A minibinder against a bacterial lytic transglycosylase domain

The starting design is a helical minibinder of 68 residues, set against a lytic transglycosylase domain-containing protein from a Patescibacteria bacterium. All structures and binding effects described here are computed, and none has been measured.

Target sequence: MPLTNKFDKEFCMMAKKYGLSKLLLKSMAMIESSLNPKAYRYEPGFWKRYLKDNPEWNKKDPAKVSASWGLMQLMYTTAWGLGWRGEAEDLEVPVINIELGAKLMAKLIKQFDSQKHYWLRPVDFALARYNGGSYKNPDENQVLRQQKYVDKVMAVYAKLKETEEECDD

Starting design: MMTIREIARRVKELGRDRSPEAKEEAKELIQELSERAENSTDPKEVRKLKVYILMLALKVADVKEEMQ

Modelled complex:
Amino acid sequence: MPLTNKFDKEFCMMAKKYGLSKLLLKSMAMIESSLNPKAYRYEPGFWKRYLKDNPEWNKKDPAKVSASWGLMQLMYTTAWGLGWRGEAEDLEVPVINIELGAKLMAKLIKQFDSQKHYWLRPVDFALARYNGGSYKNPDENQVLRQQKYVDKVMAVYAKLKETEEECDD
Amino acid sequence: MMTIREIARRVKELGRDRSPEAKEEAKELIQELSERAENSTDPKEVRKLKVYILMLALKVADVKEEMQ
């Protein structure tokens, strides 16, 4: 993957705002979108399972509300749950997308029971939930896919730490 | 010491049980599997144990949300 510092100001701003690592957020964006703010993926399975028969959502455009948008690959419904009320296309704006991704990560880290410290770290747990979305009681195969995502992000993170700095303060 | 098959069965049983007691049993199993993974020299075993630890942690988080 080509490295770039194009969005480092936004990553740093949101890392500071939400108490996260800049390099972690950047690593997530590298895995999620290859740092392409125009990244877009329609999710027809999500529409069929969760939105098609839901009166809150089923009158909205599936291409907008059942898709992952931007640098951090946020589903519109996830952004809505985080408080976003703007247009789906505005999720392509880097500072908006990175903020919502950081807000979600901070929320997921808080869901981890930090009173017991084992092999599993709060970040590992949060990354798994970030990737797995709304799945409850995921089976072994689904959790394996989530673990592979965690491993990919953390491998990029380790590489970035060798050559890049966190925020200065 | 539990076999991997026995661990898989116990994780599946705990996944079905949404009680606070199952949450505490899941936490105990996370600790047991974590200690085993730390002492294991078999990469395939470590990978499997990490999956089960994550499954149990997701279960613990789901029960916590319901209690809030």
């Amino acid at each position: 993957m080509p490295l770039t510092n194009k969005f480092d100001k936004e990553f740093c701003m949101m890392a500071k705002k939400y108490g996260l690592s800049k390099l972690l957020l950047k690593s997530m964006a590298m895995i999620e979108s290859s740092l392409n703010p125009k990244a877009y993926r329609y999710e027809p399975g999500f529409w069929k399972r969760y939105l098609k028969d839901n009166p809150e959502w089923n009158k909205k455009d599936p291409a907008k509300v059942s898709a992952s948008w931007g640098l951090m690959q946020l589903m519109y419904t996830t952004a809505w749950g985080l408080g976003w009320r703007g247009e789906a296309e505005d999720l392509e704006v880097p500072v908006i997308n990175i903020e919502l991704g950081a807000k979600l990560m901070a929320k997921l880290i808080k869901q981890f029971d930090s009173q017991k410290h084992y092999w599993l770290r709060p970040v590992d747990f949060a990354l798994a939930r970030y990737n797995g979305g709304s799945y409850k009681n995921p089976d072994e195969n689904q959790v394996l896919r989530q673990q592979k995502y965690v491993d990919k992000v953390m491998a990029v993170y380790a590489k970035l730490k060798e050559t890049e700095e966190e925020c200065d303060d | 010491m539990m076999t991997i098959r026995e661990i898989a069965r116990r994780v599946k049983e705990l996944g079905r049980d949404r009680s606070p007691e199952a949450k505490e049993e899941a936490k105990e199993l996370i600790q047991e599997l974590s200690e085993r993974a730390e002492n294991s020299t078999d990469p395939k075993e470590v990978r499997k144990l990490k999956v089960y630890i994550l499954m149990l942690a997701l279960k613990v988080a789901d029960v916590k949300e319901e209690m809030q």

The binder's second helix lies along a target loop, with Gln31, Ser34 and Ala37 against Tyr118 and Trp119, and Lys27 paired with Asp113. Its third helix sets Val51, Ile53, Leu54, Met55, Leu58 and Ala61 on a largely hydrophobic target surface that includes Leu120, Phe125, Val143 and Leu144. Binder Lys48 and Glu65 form salt bridges to Glu140 and Arg129. Throughout, residues numbered above 100 are the target's and the rest are the binder's. Each step mutates the baseline, the best design so far.

The first step is S34M+A37V. Ser34 touches Tyr118 and Trp119, with a backbone hydrogen bond to the latter, and Ala37 rests on Trp119. As a result of these mutations, predicted affinity decreases. The binder shifts, Met34 keeps only packing on Trp119, and Val37 has no steady partner. Small side chains may let this helix sit closer to the loop.

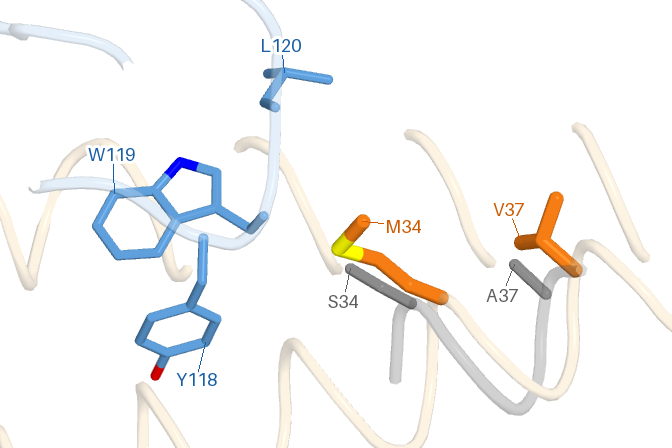
S34M+A37V beside target Tyr118, Trp119 and Leu120, with old side chains in gray, new ones in orange and target residues in blue. Here and below, any dashes link polar atoms that lie close in one sampled model; a bond that most other predictions lack is treated as absent in the text.

L54R+M55I alters the middle of the third helix, where Leu54 contacts Leu120, Ala128, Val143 and Gln147, and Met55 contacts Glu140 and Val143. Once it is made, the binder is expected to grip far more loosely than the baseline. No reliable bound arrangement emerges. Burying arginine's charge among hydrophobic groups is a plausible cause, though Ile55 may contribute.

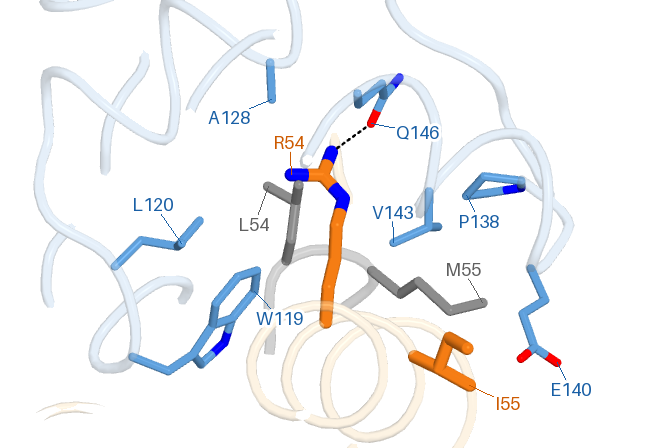
L54R+M55I with target Leu120, Ala128, Glu140, Val143 and neighbors.

In R18A+I30L, Arg18 only grazes Asn137 and Ile30 has no steady partner. The predicted affinity comes back about level. Ala18 makes no lasting contact, Leu30 reaches Tyr118, and Leu54 lets go of Gln147. Small gains and losses may cancel, and the baseline stays.

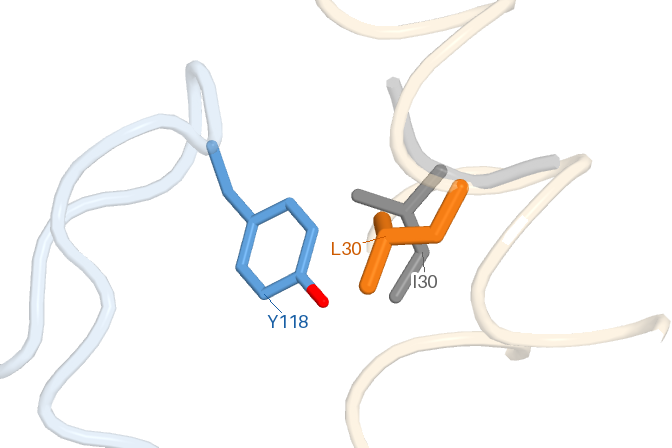
I30L beside target Tyr118.

G15K+I53L replaces a glycine that brushes Asn137 and an isoleucine that rests on Leu120. Here the pair raises predicted binding and becomes the baseline. In a shifted pose, Leu53 packs on Trp119 and makes a backbone hydrogen bond to it, and Ile30 also reaches that ring, while Lys48 and Tyr52 leave Glu140. Lys15 has no steady partner. Closer packing around the tryptophan may explain the gain, although replacing glycine could also stabilize the first helix.

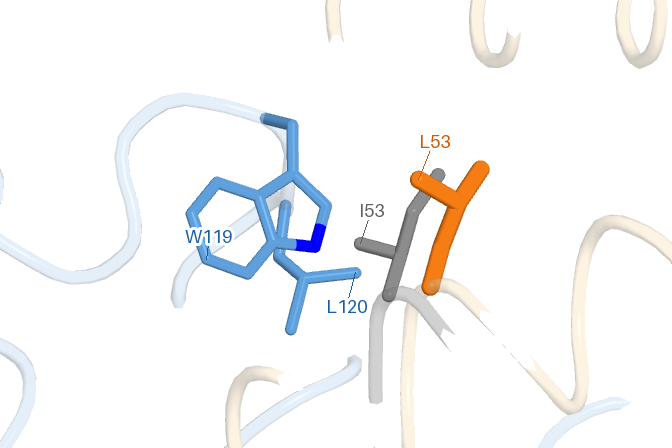
I53L beside target Trp119 and Leu120.

Next comes A26D+L58K. Ala26 skims Tyr118, while Leu58 now lies on Arg129 and Val143 and shares a backbone hydrogen bond with Tyr135. In the predicted comparison, the advantage goes to the baseline. The binder moves, Asp26 finds no partner, and Lys58 lies against Pro138 and Val143. A lysine probably suits the neighborhood of positively charged Arg129 less well than leucine does.

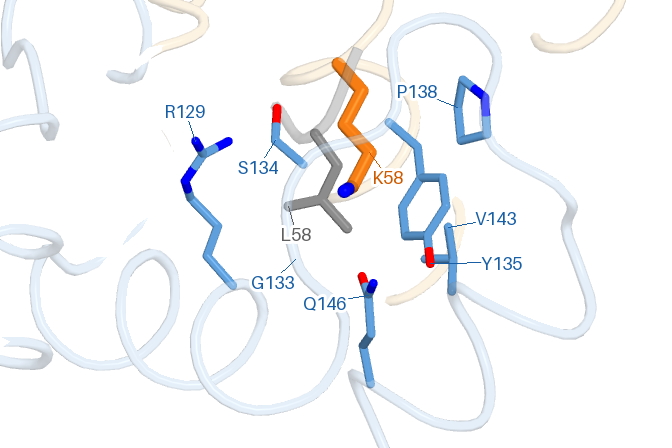
L58K with target Arg129, Tyr135, Pro138, Val143 and neighbors.

K59Y+M67Q changes Lys59, which leans on Pro138, and Met67, which has no steady target contact. With these mutations, predicted affinity increases, and both are carried forward. Neither new side chain holds the target, so their own contacts do not explain the gain. The pose does shift, however, letting Lys15 hydrogen-bond to Asn137 and the backbone of Pro138.

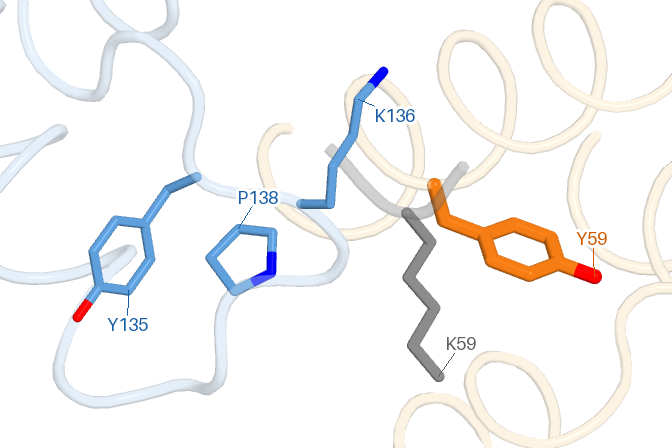
K59Y near target Tyr135, Lys136 and Pro138.

K27R+Q31K acts on the second helix. Lys27 pairs with Asp113 and touches Gln115, to which Gln31 hydrogen-bonds. The binder is now predicted to grip more tightly, making this the new baseline. Arg27 keeps the salt bridge, Lys31 packs on Tyr118, Lys64 also pairs with Asp113, and Arg47 gains a backbone hydrogen bond to Gln147. Positive charge around the aspartate and lysine's long hydrocarbon stem on the ring could both help.

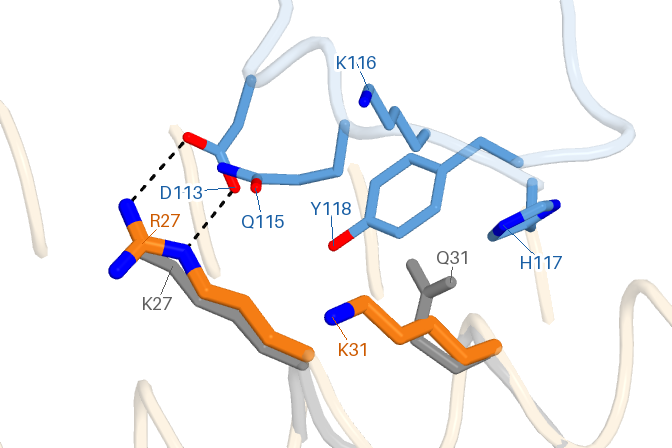
K27R+Q31K with target Asp113, Gln115, Tyr118 and neighbors.

In K15D+R18M, Lys15 starts out bonded to the backbone of Pro138, and Arg18 only brushes Asn137. The computed affinity registers a large drop. Asp15 merely touches Asn137, Met18 has no steady partner, and the shifted binder loses contacts with Tyr118 and Trp119. Aspartate cannot donate lysine's hydrogen bond, and removing positive charge near the target's acidic Asp139 may add to the cost.

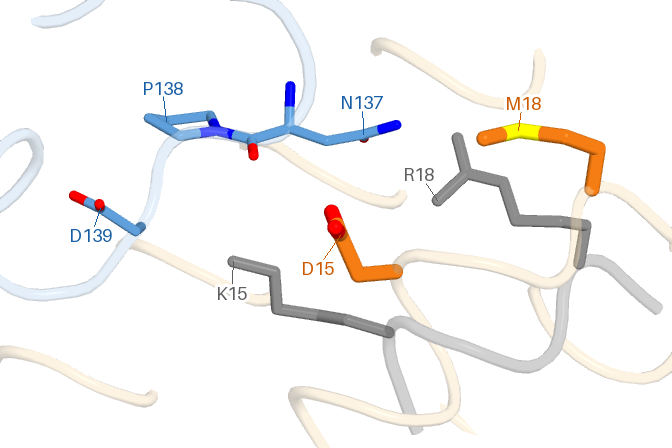
K15D+R18M near target Asn137, Pro138 and Asp139.

A37L+E65D takes Ala37, on Trp119, and Glu65, now paired with Lys136. Here the mutations sharply lower predicted binding. Leu37 still touches Trp119, but Ser34 loses its hydrogen bond and Arg27 its salt bridge, while Asp65 has no partner. Leucine may wedge the helix away from the loop, and aspartate may be too short to reach the lysine.

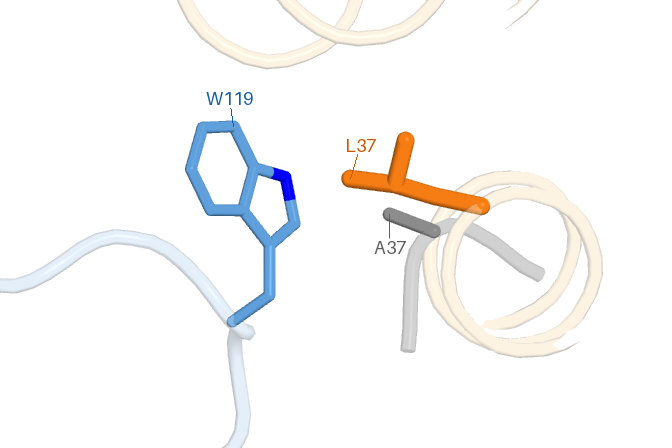
A37L beside target Trp119.

K15G+S34K replaces two residues that hydrogen-bond to the target's backbone, Lys15 at Pro138 and Ser34 at Trp119. Against this variant, the baseline has a large predicted advantage. Gly15 makes no steady contact, Lys34 hardly reaches Trp119, and the displaced helix gives up contacts with Asp113 and Tyr118. Losing either hydrogen bond could matter, and a larger residue again seems awkward at position 34.

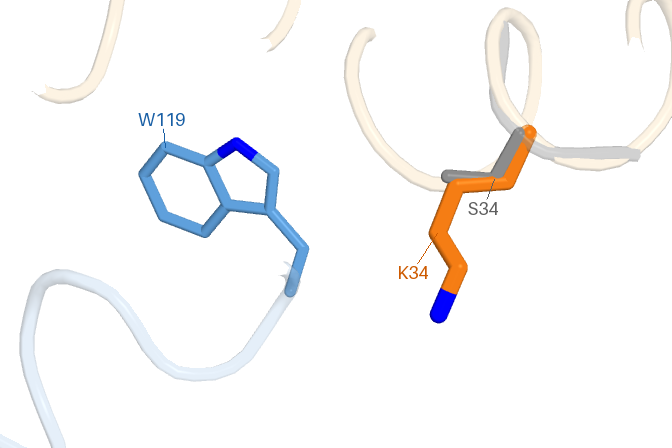
S34K beside target Trp119, with the old binder laid onto the new pose.

Y52E+M55L changes Tyr52, which packs against and hydrogen-bonds to Glu140, and Met55, which spans Asp139, Glu140 and Val143. Predicted affinity decreases as a result. Glu52 puts a negative charge beside Glu140, and Leu55 no longer reaches Asp139. Repulsion is the likeliest explanation, and new salt bridges from Arg47 to Asp151 and Lys50 to Asp124 do not make up the loss.

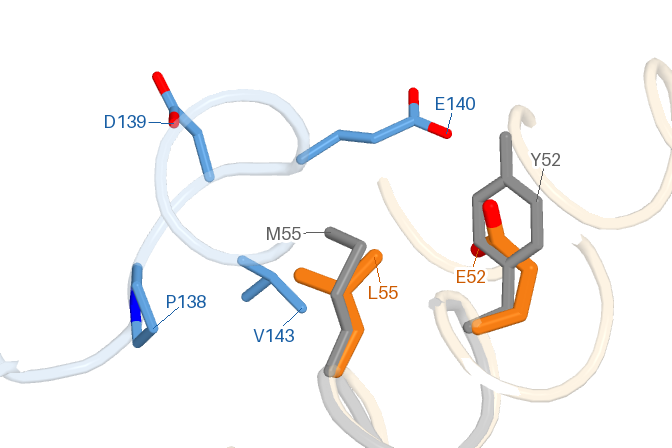
Y52E+M55L with target Pro138, Asp139, Glu140 and Val143.

M55F+A57Y puts rings in place of that same methionine and of Ala57, which rests on Phe125. The binder is expected to hold much more loosely than the baseline. Its placement is too uncertain to assign contacts. One possibility is that a tyrosine cannot fit where alanine meets the target so closely.

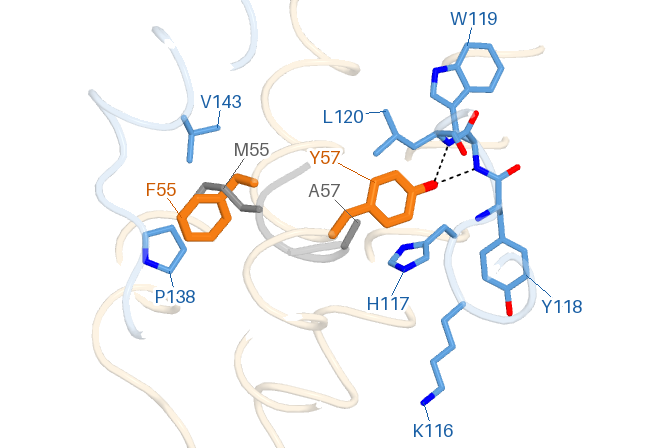
M55F+A57Y with target Tyr118, Trp119, Leu120, Val143 and neighbors.

In R27V+K50L, Arg27 pairs with Asp113, while Lys50 lies along Trp119, Leu120 and Gln147 and pairs with Asp151. The prediction shows a steep fall in affinity. Val27 touches Lys116 instead, Leu50 keeps only Trp119, and the second helix loses contacts with Tyr118. Both salt bridges are gone, which suggests that hydrophobic packing alone is a poor substitute at these sites.

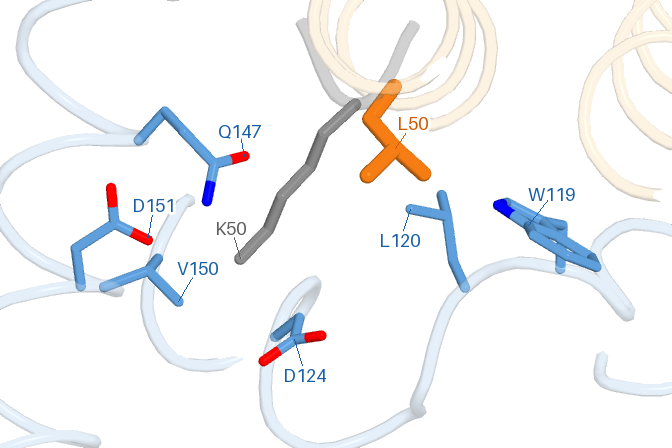
K50L with target Trp119, Leu120, Gln147, Asp151 and neighbors.

Y52F+L54Y removes the hydroxyl from Tyr52, the partner of Glu140, and enlarges Leu54, which sits among Leu120, Val143 and Gln147. Here predicted binding is greatly lowered, and no dependable pose is found. Phenylalanine cannot supply the hydrogen bond, and tyrosine may overfill leucine's site. Both replacements tried at position 54 bring added size and polarity, and both accompany this loss of a defined pose.

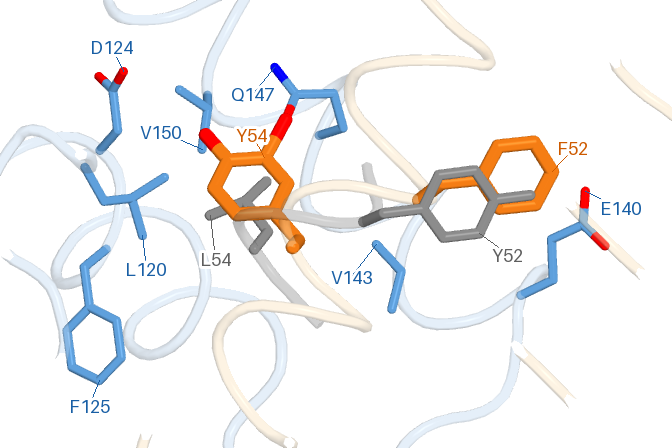
Y52F+L54Y with target Leu120, Glu140, Val143, Gln147 and neighbors.

S34V+K50N revisits Ser34, on Tyr118 and Trp119, and Lys50, which stretches from Trp119 to Asp151. The computed comparison strongly favors the baseline. Val34 packs on Trp119 without a hydrogen bond, Asn50 has no steady contact, and Ala37 and Val46 come off the tryptophan. Valine lacks serine's hydroxyl and asparagine lacks lysine's reach and charge, so both may loosen the hold around this ring.

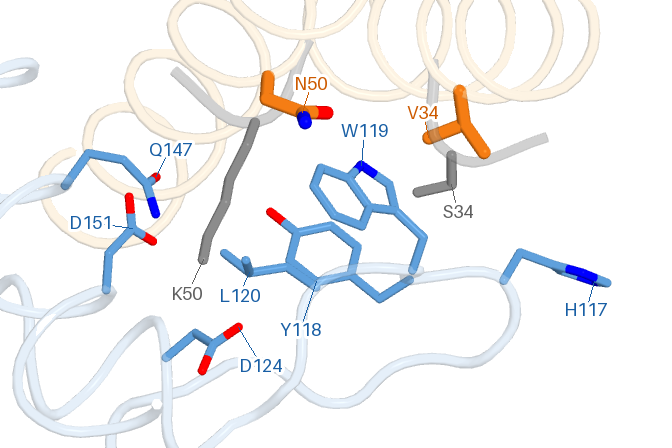
S34V+K50N with target Tyr118, Trp119, Leu120, Asp151 and neighbors.

R27H+M55Y replaces the arginine paired with Asp113 and the methionine on Asp139, Glu140 and Val143. With this pair, predicted affinity decreases. His27 scarcely reaches Asp113, whereas Tyr55 keeps methionine's partners. The lost salt bridge is the more evident cause, since histidine is shorter and mostly neutral. A ring can apparently fit at position 55, so bulk there is unlikely to be the whole explanation for M55F+A57Y.

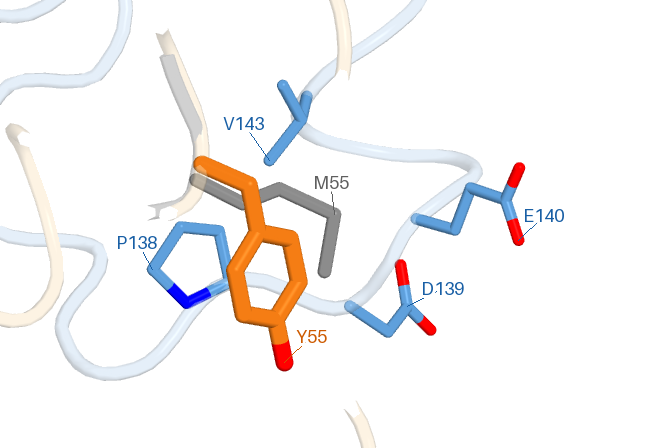
M55Y with target Pro138, Asp139, Glu140 and Val143.

K50A+V60L shortens Lys50, with its packing and its bridge to Asp151, and enlarges Val60, which touches Asp113. The binder is predicted to grip more loosely than the baseline. Ala50 retains only Trp119, Leu60 has no steady contact, and Ser34 loses its hydrogen bond. As with leucine and asparagine, the missing charge and reach at position 50 probably contribute.

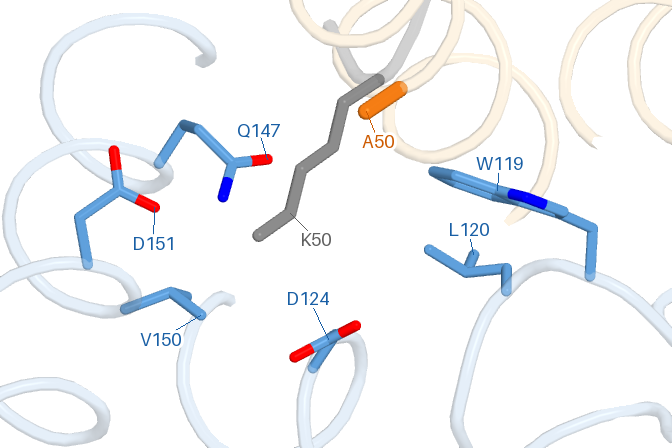
K50A with target Trp119, Leu120, Gln147, Asp151 and neighbors.

The best design overall is the baseline reached with K27R+Q31K, which also carries G15K, I53L, K59Y and M67Q. Its predicted binding is far better than that of the start, and its interface is modelled with confidence.

Final design: MMTIREIARRVKELKRDRSPEAKEEARELIKELSERAENSTDPKEVRKLKVYLLMLALYVADVKEEQQ

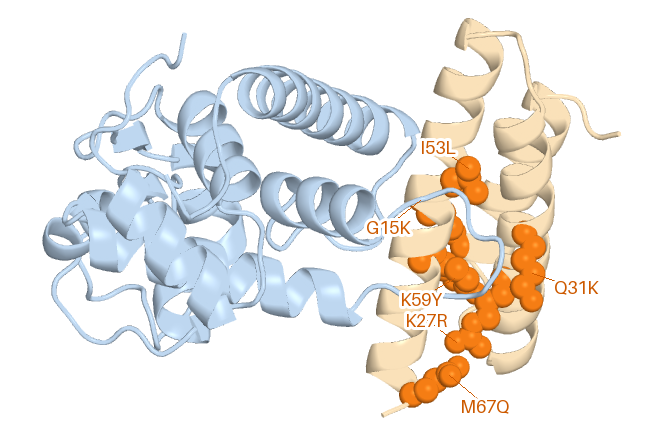
The whole final complex, with the target in pale blue, the binder in pale orange and side chains that differ from the start as orange spheres.

Because the mutations came in pairs, what this target wants at any one position remains an inference. The predictions favor a close fit around its Tyr118 and Trp119, with a small hydrogen-bonding serine at binder position 34, alanine at 37, and packing from Ile30, Lys31 and Leu53. Along the third helix they favor hydrophobic side chains of modest size against Leu120, Phe125 and Val143, namely Val51, Leu54, Met55, Ala57, Leu58 and Ala61.

Around this core, the favored side chains are long and complement their partners. Binder Arg27 and Lys64 meet Asp113, Lys50 reaches Asp151, and Asp62 and Glu65 face the basic patch of Arg129 and Lys136. Tyr52 donates a hydrogen bond to Glu140, and Lys15 donates one to the backbone of Pro138. The predictions argue against enlarging positions 34, 37, 54 or 57, putting charge at 54 or 58, placing an acid at 15 or 52, and giving up the positive charge at 27 or 50.